The target is an anti-anti-sigma factor from Amycolatopsis.

Target sequence: MDTSSNHVTVTKRLTVAVTVTATGHAVVTVAGELDAATTARFADCLGGTLHPSCGAVVVDLSGVTFCAAAGLRALLNFTGEARVRGVPVAVVADHTAVTRPVQVLQLTQALSLHERLPDALAWLAVPPCPAGSGPHRPAS

Starting minibinder sequence: SKSLEDLLRIFFEERKDDKDLLAALFGADNDEETSIELIQLVLERKMGRKLSEEEIEELKKHYNINKKYYEKRYGN

The predicted pose of the binder on its target:
Amino acid sequence: MDTSSNHVTVTKRLTVAVTVTATGHAVVTVAGELDAATTARFADCLGGTLHPSCGAVVVDLSGVTFCAAAGLRALLNFTGEARVRGVPVAVVADHTAVTRPVQVLQLTQALSLHERLPDALAWLAVPPCPAGSGPHRPAS
Amino acid sequence: SKSLEDLLRIFFEERKDDKDLLAALFGADNDEETSIELIQLVLERKMGRKLSEEEIEELKKHYNINKKYYEKRYGN
Repeated sequence: MDTSSNHVTVTKRLTVAVTVTATGHAVVTVAGELDAATTARFADCLGGTLHPSCGAVVVDLSGVTFCAAAGLRALLNFTGEARVRGVPVAVVADHTAVTRPVQVLQLTQALSLHERLPDALAWLAVPPCPAGSGPHRPAS
Repeated sequence: SKSLEDLLRIFFEERKDDKDLLAALFGADNDEETSIELIQLVLERKMGRKLSEEEIEELKKHYNINKKYYEKRYGN
């Protein structure tokens, strides 16, 4: 029998859940290990969030305890594709298994990395900077 | 080149005890090609240009040396 679940659960090592907020933002909640064996399913779940009515995406990695280079590449590919489509993305992580490689490889800005989910949501609520006015989302 | 060799030596020496970074770059379920590509991106940003094929081979040599060091220290 095939599978037809609303959530993608790849292995005991990785769970991915997608919820959509009332404002049309997708929140992708990830727990476990992102490595060469789990990254393809993770990337598929992320790609599924980029549809015409998508307002923004939050990728919540706070449950991730290991992130190999393949996981970081999947995130970079996703944030790049989202940028092409004009969909803002924020990534949430506070475990050093994610934050240290991101910091050393200088990916914090490219991934829009935040320590806590409320910080990411606040960042998404700030309008993009119009020319010469008002509060705006930091570029760097 | 000498400046790339210096950047590579500094990059890995400064991080020799950074377990979370090293696990991300060298861990057993790691994709070496992807790890090398991510390091290459950092170096290209620092240098303001793409690496030559010779420079990429130098990066691969440093990556392999440091992976063996990681495996001796944390893999046993």

All structures and effects described here come from computation, and none has been measured in an experiment.

In trial 1, what happens when the binder receives Asp31→Asn in a loop and Lys46→Asp in helix 3?

Result: Predicted affinity is about the same, so the starting design remains the current lead. Asn31 gives up the salt bridge to target Arg73 and only grazes Ala70, while Asp46 gains a hydrogen bond to target Gln106. Binder Asp29 also loses its salt bridge to target Arg13. The gain may offset the losses.

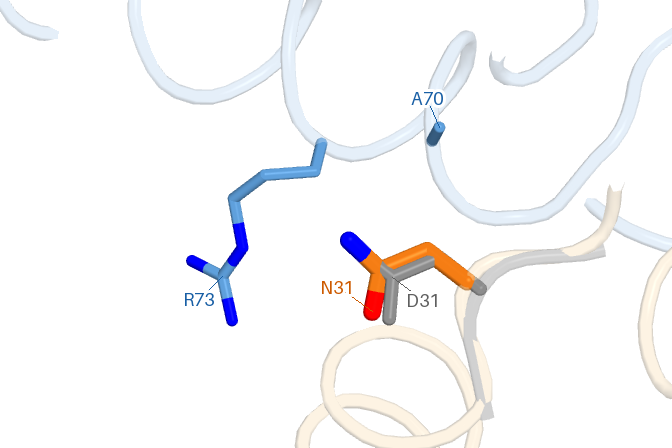
Asp31→Asn near target Ala70 and Arg73, with the old side chain gray, the new one orange and target residues blue. Each close-up shows one of several predicted models, with close polar atoms joined by dashes; the text counts only contacts that most of the models share.

Trial 2 pairs Asp18→Ile in a loop with Glu37→Trp in helix 3. How does the binder fare?

Result: The ranking hardly moves, and neither substitution is kept. Salt bridges from position 18 to target Arg100 and from position 37 to target Arg73 disappear, but Trp37 lies against Arg73, Leu76 and Asn77. The binder shifts and its Asp20 pairs with Arg100, which may compensate.

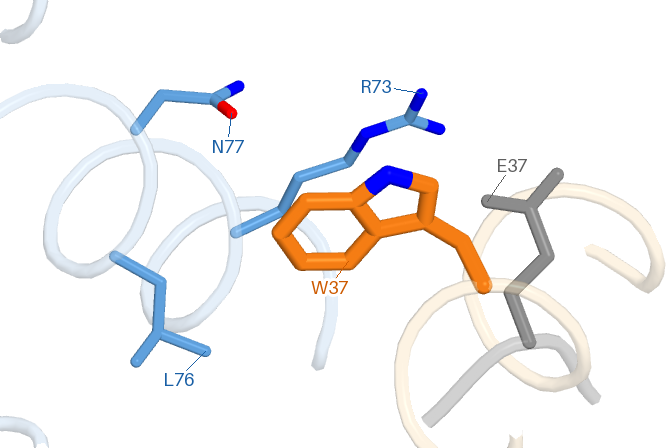
Glu37→Trp with target Arg73, Leu76 and Asn77.

What do Ala24→Pro in helix 2 and Lys46→Glu do in trial 3?

Result: The modelled interaction gets weaker. Pro24 keeps alanine's backbone hydrogen bond to target Ala69 and its contact with Pro101, adding Cys67 and Ala68, and Glu46 hydrogen-bonds to target Gln106. However, binder Asp20 loses target Ala97, and binder Asp29 loses target Arg13 and Asp35. Proline's rigid ring may distort the helix, though the pair cannot be separated.

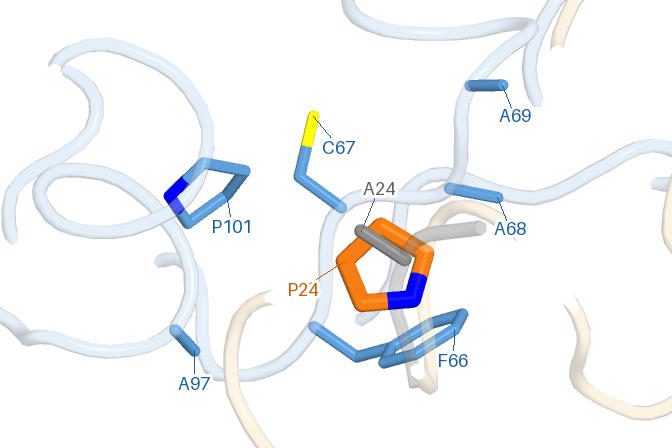
Ala24→Pro with target Cys67, Ala68, Ala69 and Pro101.

Trial 4 combines Arg15→Lys in helix 1 with Asp18→Leu. What is the predicted effect?

Result: It is strongly negative. Lys15 still rests on target Val104, but Leu18 cannot form aspartate's salt bridge to target Arg100, and binder Asp29 loses its bridge to target Arg13. Both bridges were lost in earlier trials at little apparent cost, so the contacts do not fully explain this drop.

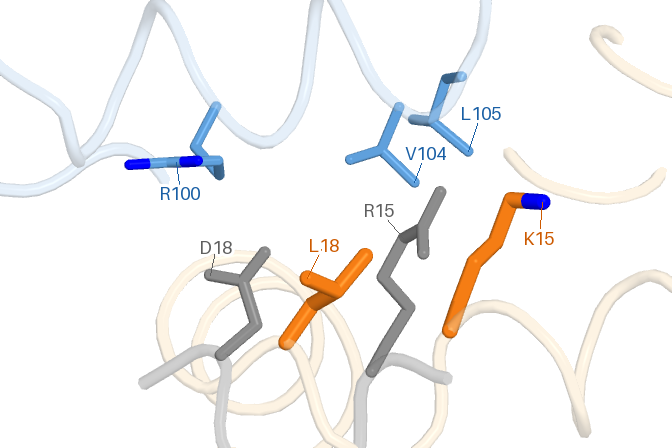
Arg15→Lys and Asp18→Leu with target Arg100, Val104 and Leu105.

How does the binder rank in trial 5, with Ala23→Gly in helix 2 and Val42→His in helix 3?

Result: It ranks higher and becomes the current lead, carrying both substitutions forward. Gly23 gives up most of alanine's contact with target Phe66, while His42 keeps valine's contact with target Leu105 and also reaches Gln106. The longer, polar ring plausibly suits this edge of the nonpolar surface, but its contribution is not isolated.

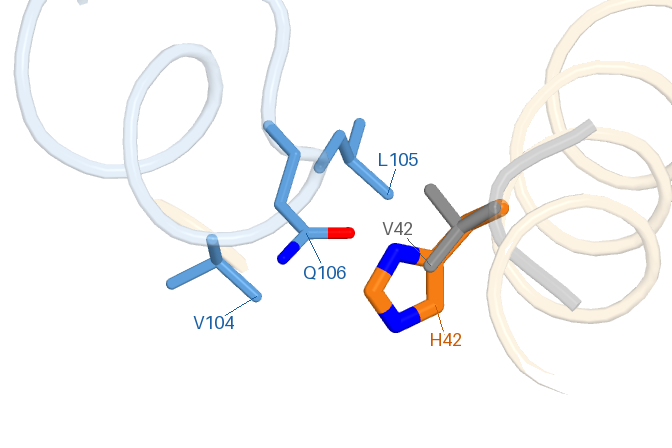
Val42→His with target Val104, Leu105 and Gln106.

What follows from Ala24→Tyr and His42→Met in trial 6?

Result: Predicted affinity decreases. The binder shifts, and Tyr24 lies against target Arg100, Pro101 and Val104 without the backbone hydrogen bond to Ala69. Met42 retains target Leu105 but loses Gln106. The links from binder Asp18 to target Arg100 and binder Asp20 to target Thr96 also break, suggesting a poorer overall fit.

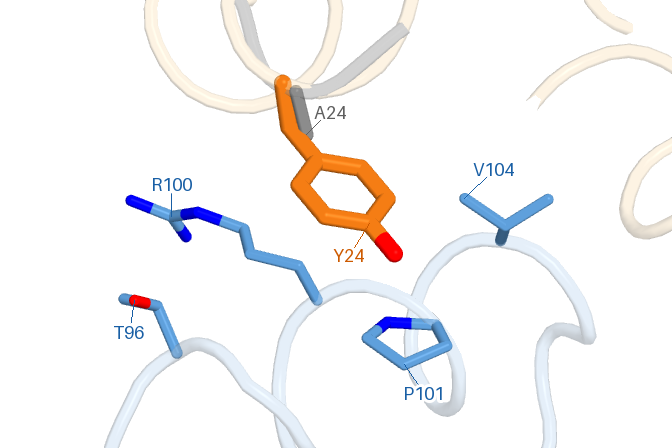
Ala24→Tyr with target Arg100, Pro101 and Val104, the two designs superimposed.

Trial 7 introduces Leu21→Gln in helix 2 and Leu41→Met in helix 3. What happens?

Result: The design ranks far lower, and no reliable binding arrangement is predicted. Leu21 had covered target Pro101 and Val104, whereas Leu41 had no consistent contact. A polar amide on that nonpolar patch is the likelier cause.

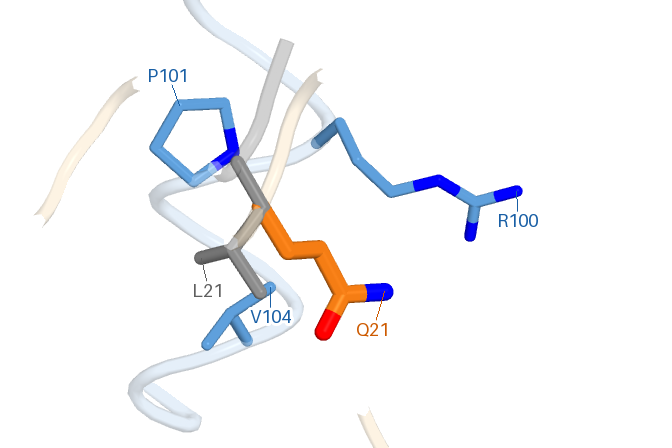
Leu21→Gln with target Arg100, Pro101 and Val104.

In trial 8, how do Asp18→Gln and the helix 3 substitution Thr34→Trp compare with the current lead?

Result: Predicted affinity is little changed, and the lead stays. Gln18 lets go of target Arg100, and the binder docks differently. Where Thr34 met target Ala69 and Arg73, Trp34 meets Phe66, Ala68 and Pro101 and hydrogen-bonds to the Cys67 backbone. A similar rank can thus hide a different interface.

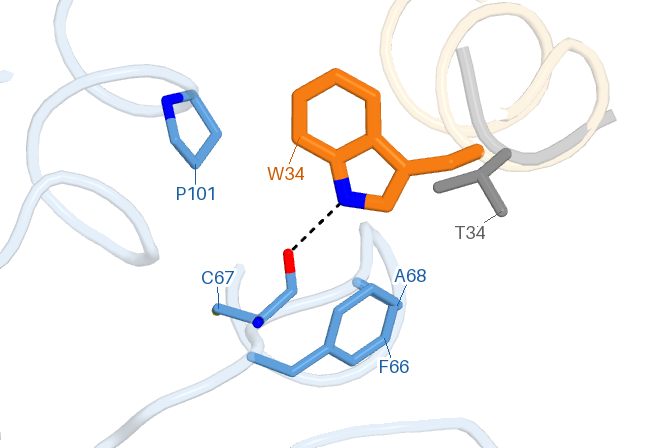
Thr34→Trp with target Phe66, Cys67, Ala68 and Pro101, the two designs superimposed.

What does Ser35→Glu, in binder helix 3, do alone in trial 9?

Result: It is expected to reduce affinity sharply. Serine only brushed target Ala69, while glutamate presses against it, probably leaving a charge poorly hydrated beside a methyl group. Binder Asp29 also loses its contact with target Asp35 and its backbone hydrogen bond to Ala36.

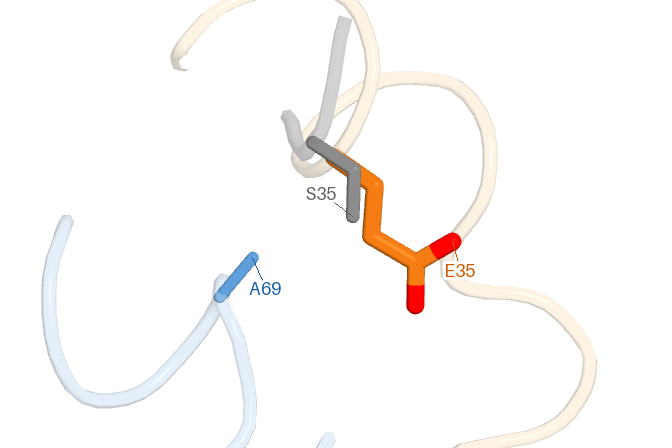
Ser35→Glu beside target Ala69.

Trial 10 tests Ala24→Arg together with Leu38→Lys in helix 3. What is the outcome?

Result: The predicted effect is strongly negative, and the binder finds no dependable placement. Ala24 had sat against target Pro101, and Leu38 against target Ala69, Leu72 and Leu105. Burying positive charges on this hydrophobic surface is probably costly, though either substitution could be responsible.

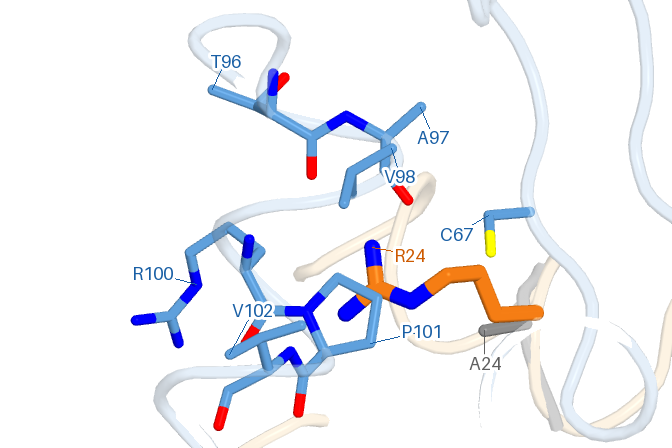
Ala24→Arg, laid onto the earlier design's pose, with target Cys67, Ala97, Arg100 and Pro101.

In trial 11, what comes of the loop substitution Gly27→Ser?

Result: The modelled interaction is about as strong as before, so glycine stays. Serine adds a contact with target Phe66 where glycine had no lasting one, but binder Asp29 loses its contacts with target Asp35 and Ala36. These changes may cancel.

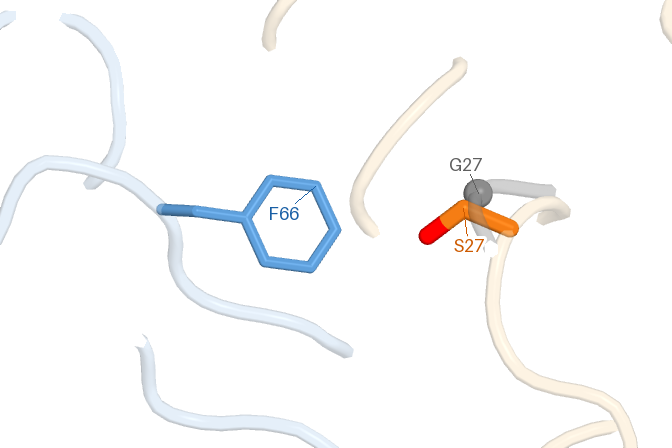
Gly27→Ser beside target Phe66.

What happens in trial 12, when helix 3 takes Glu37→Gln and Leu38→Val?

Result: This variant ranks lower. Gln37 turns a salt bridge with target Arg73 into a neutral hydrogen bond. The shorter Val38 still touches target Ala69 but no longer reaches Leu72 or Leu105. Both changes plausibly loosen the fit.

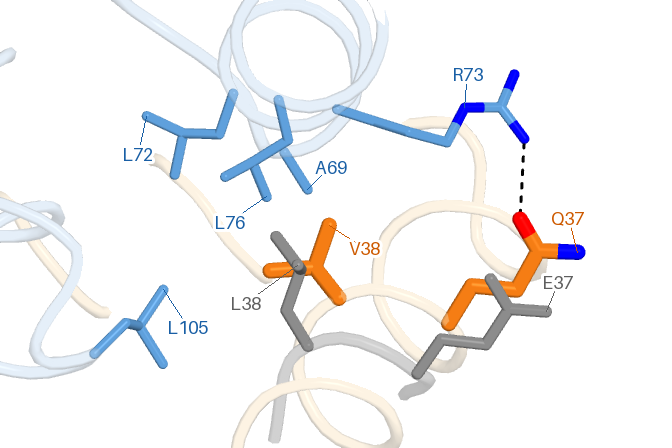
Leu38→Val and Glu37→Gln with target Ala69, Leu72, Arg73 and Leu105.

How does the binder respond to Ala24→His and the loop substitution Ala28→Tyr in trial 13?

Result: Predicted affinity decreases greatly. His24 keeps the backbone bond to target Ala69, adds a hydrogen bond to the Cys67 backbone and nestles among Ala68, Ala69, Leu72 and Pro101. Tyr28, like the alanine it replaces, only skims target Phe66. The contacts do not explain the loss, though burying a polar ring may contribute.

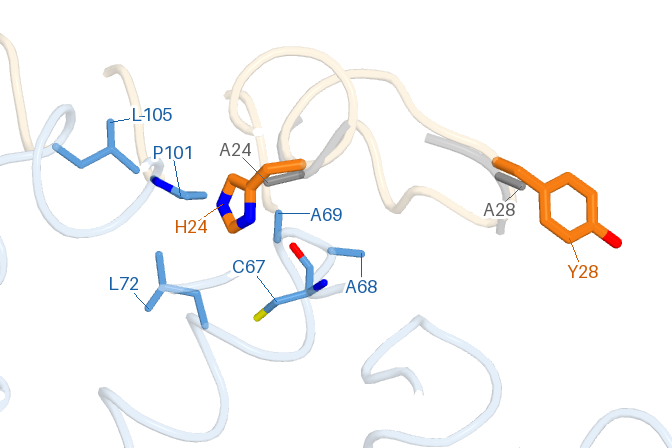
Ala24→His and Ala28→Tyr with target Cys67, Ala68, Ala69, Leu72 and Pro101.

What is the effect of Leu41→Glu alone in trial 14?

Result: The modelled interaction gets stronger, and this design becomes the current lead. Leucine had no consistent partner, whereas glutamate forms a salt bridge with target Arg73. The gain probably comes from placing a negative charge within reach of that arginine.

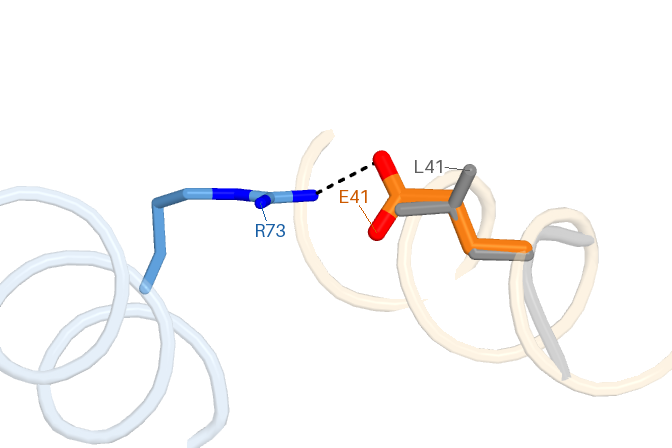
Leu41→Glu beside target Arg73.

In trial 15, how does Asp18→Tyr fare?

Result: It is expected to reduce affinity. Tyrosine lies against target Arg100 and Val104 but cannot supply aspartate's salt bridge to Arg100. The charge pair seems worth more than the added contact, although trials 2 and 8 suggest that other changes can make up for losing it.

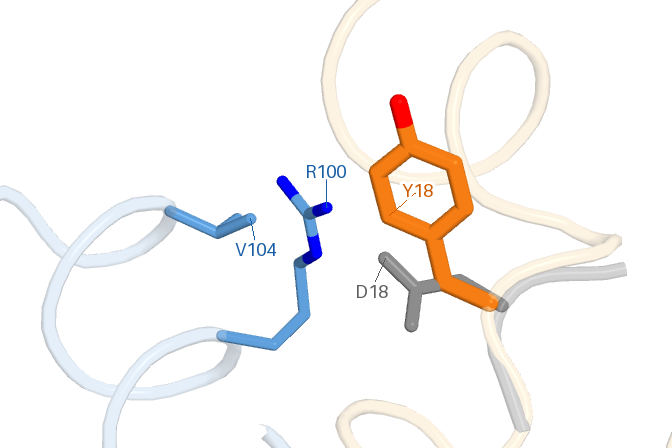
Asp18→Tyr with target Arg100 and Val104.

What does Ala24→Glu do in trial 16?

Result: The design ranks far lower, with no trustworthy complex predicted. Alanine had fitted against target Ala68 and Pro101 while its backbone bonded to Ala69. This single substitution suggests that the nonpolar site cannot accommodate a carboxylate.

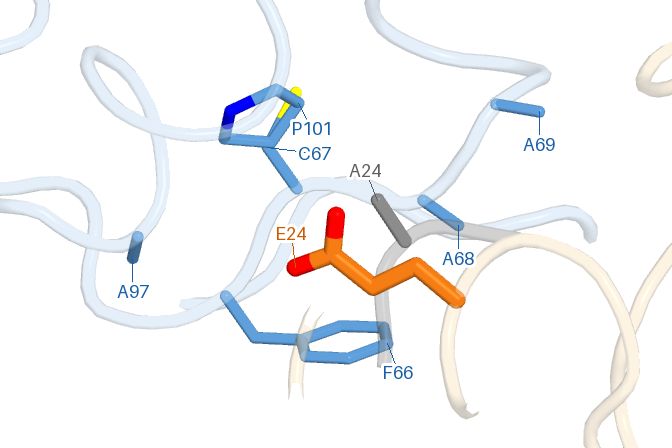
Ala24→Glu with target Cys67, Ala68, Ala69 and Pro101.

Trial 17 joins Leu8→Ala in helix 1 with Ala24→Phe. What is the outcome?

Result: Predicted affinity increases, and both substitutions enter the current lead. Phe24 keeps the backbone bond to target Ala69 and extends alanine's packing from Ala68 and Pro101 to Ala69, Leu72 and Leu105. Binder His42 also gains a hydrogen bond to the target Leu105 backbone.

Neither residue at position 8 contacts the target consistently, so phenylalanine is the likelier source of the gain. Its ring appears to fill a hydrophobic pocket without the polar atoms of tyrosine or histidine.

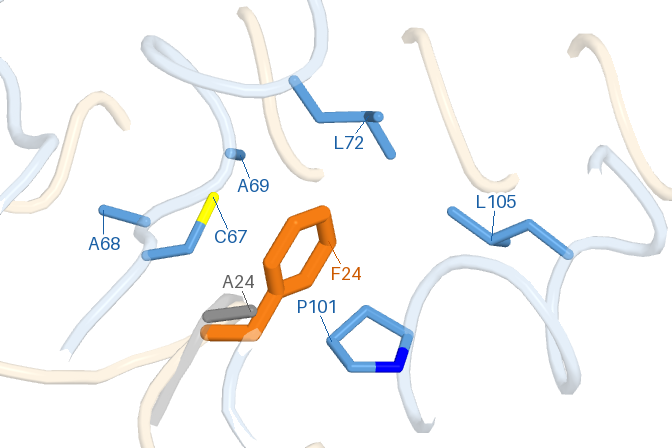
Ala24→Phe with target Ala68, Ala69, Leu72, Pro101 and Leu105.

In trial 18, what happens when a binder loop takes Asp29→Gly and Asn30→Gln?

Result: The predicted effect is negative. Asp29 had a salt bridge to target Arg13 and a backbone hydrogen bond to Ala36, despite lying against the like-charged Asp35. Gly29 merely brushes Ala36, and position 30 has no stable contact before or after. The loop has probably lost an anchor.

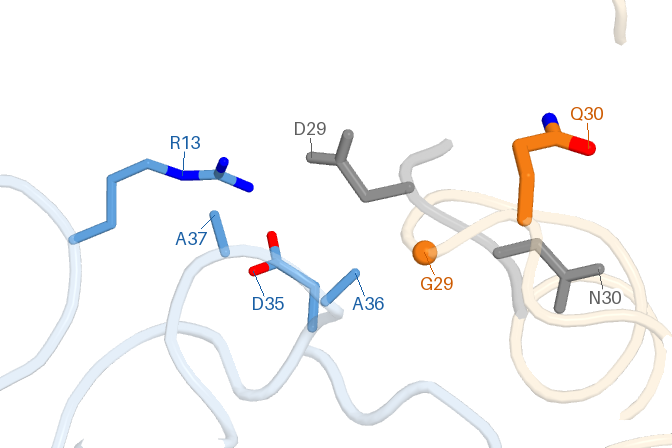
Asp29→Gly and Asn30→Gln with target Arg13, Asp35 and Ala36.

What does Lys60→Arg in helix 4 change in trial 19?

Result: The design ranks about level with the current lead, and lysine stays. Neither side chain engages the target consistently and the charge is conserved, so little change is unsurprising.

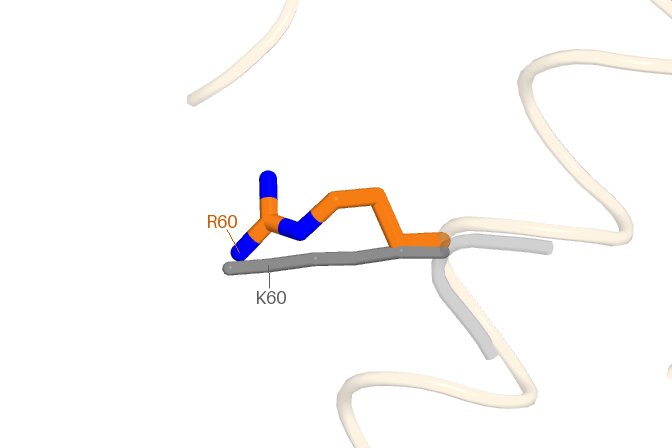
Lys60→Arg, with no target residue close enough to be drawn.

The best design overall comes from trial 17 and carries Leu8→Ala, Ala23→Gly, Ala24→Phe, Leu41→Glu and Val42→His. It ranks far higher than the starting design, and its interface is predicted with confidence.

Final sequence: SKSLEDLARIFFEERKDDKDLLGFLFGADNDEETSIELIQEHLERKMGRKLSEEEIEELKKHYNINKKYYEKRYGN

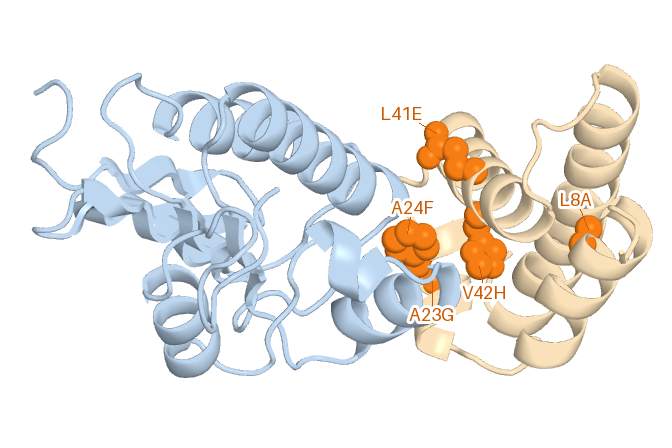
The final complex, with the target pale blue, the binder pale orange and side chains that differ from the start as orange spheres.

The predictions favor a binder that covers the target's nonpolar surface around Ala68, Ala69, Leu72, Pro101, Val104 and Leu105 with hydrophobic side chains. Phenylalanine is favored at binder position 24, with its backbone bonded to target Ala69, and leucine at positions 21 and 38. Binder Phe11 and Arg15 add packing on target Val104.

Around this core, the predictions favor acidic binder residues facing target arginines: Asp18 with Arg100, Asp29 with Arg13 and Glu41 with Arg73. Binder Asp20 hydrogen-bonds to target Thr96, while binder His42 and Arg45 offer hydrogen bonds to the target Leu105 backbone.

They disfavor glutamate at binder positions 24 and 35 and tyrosine at 18. With less certainty, since these came in pairs, they also disfavor proline or other polar residues at 24, glutamine at 21, a shorter or charged side chain at 38, and glycine at 29.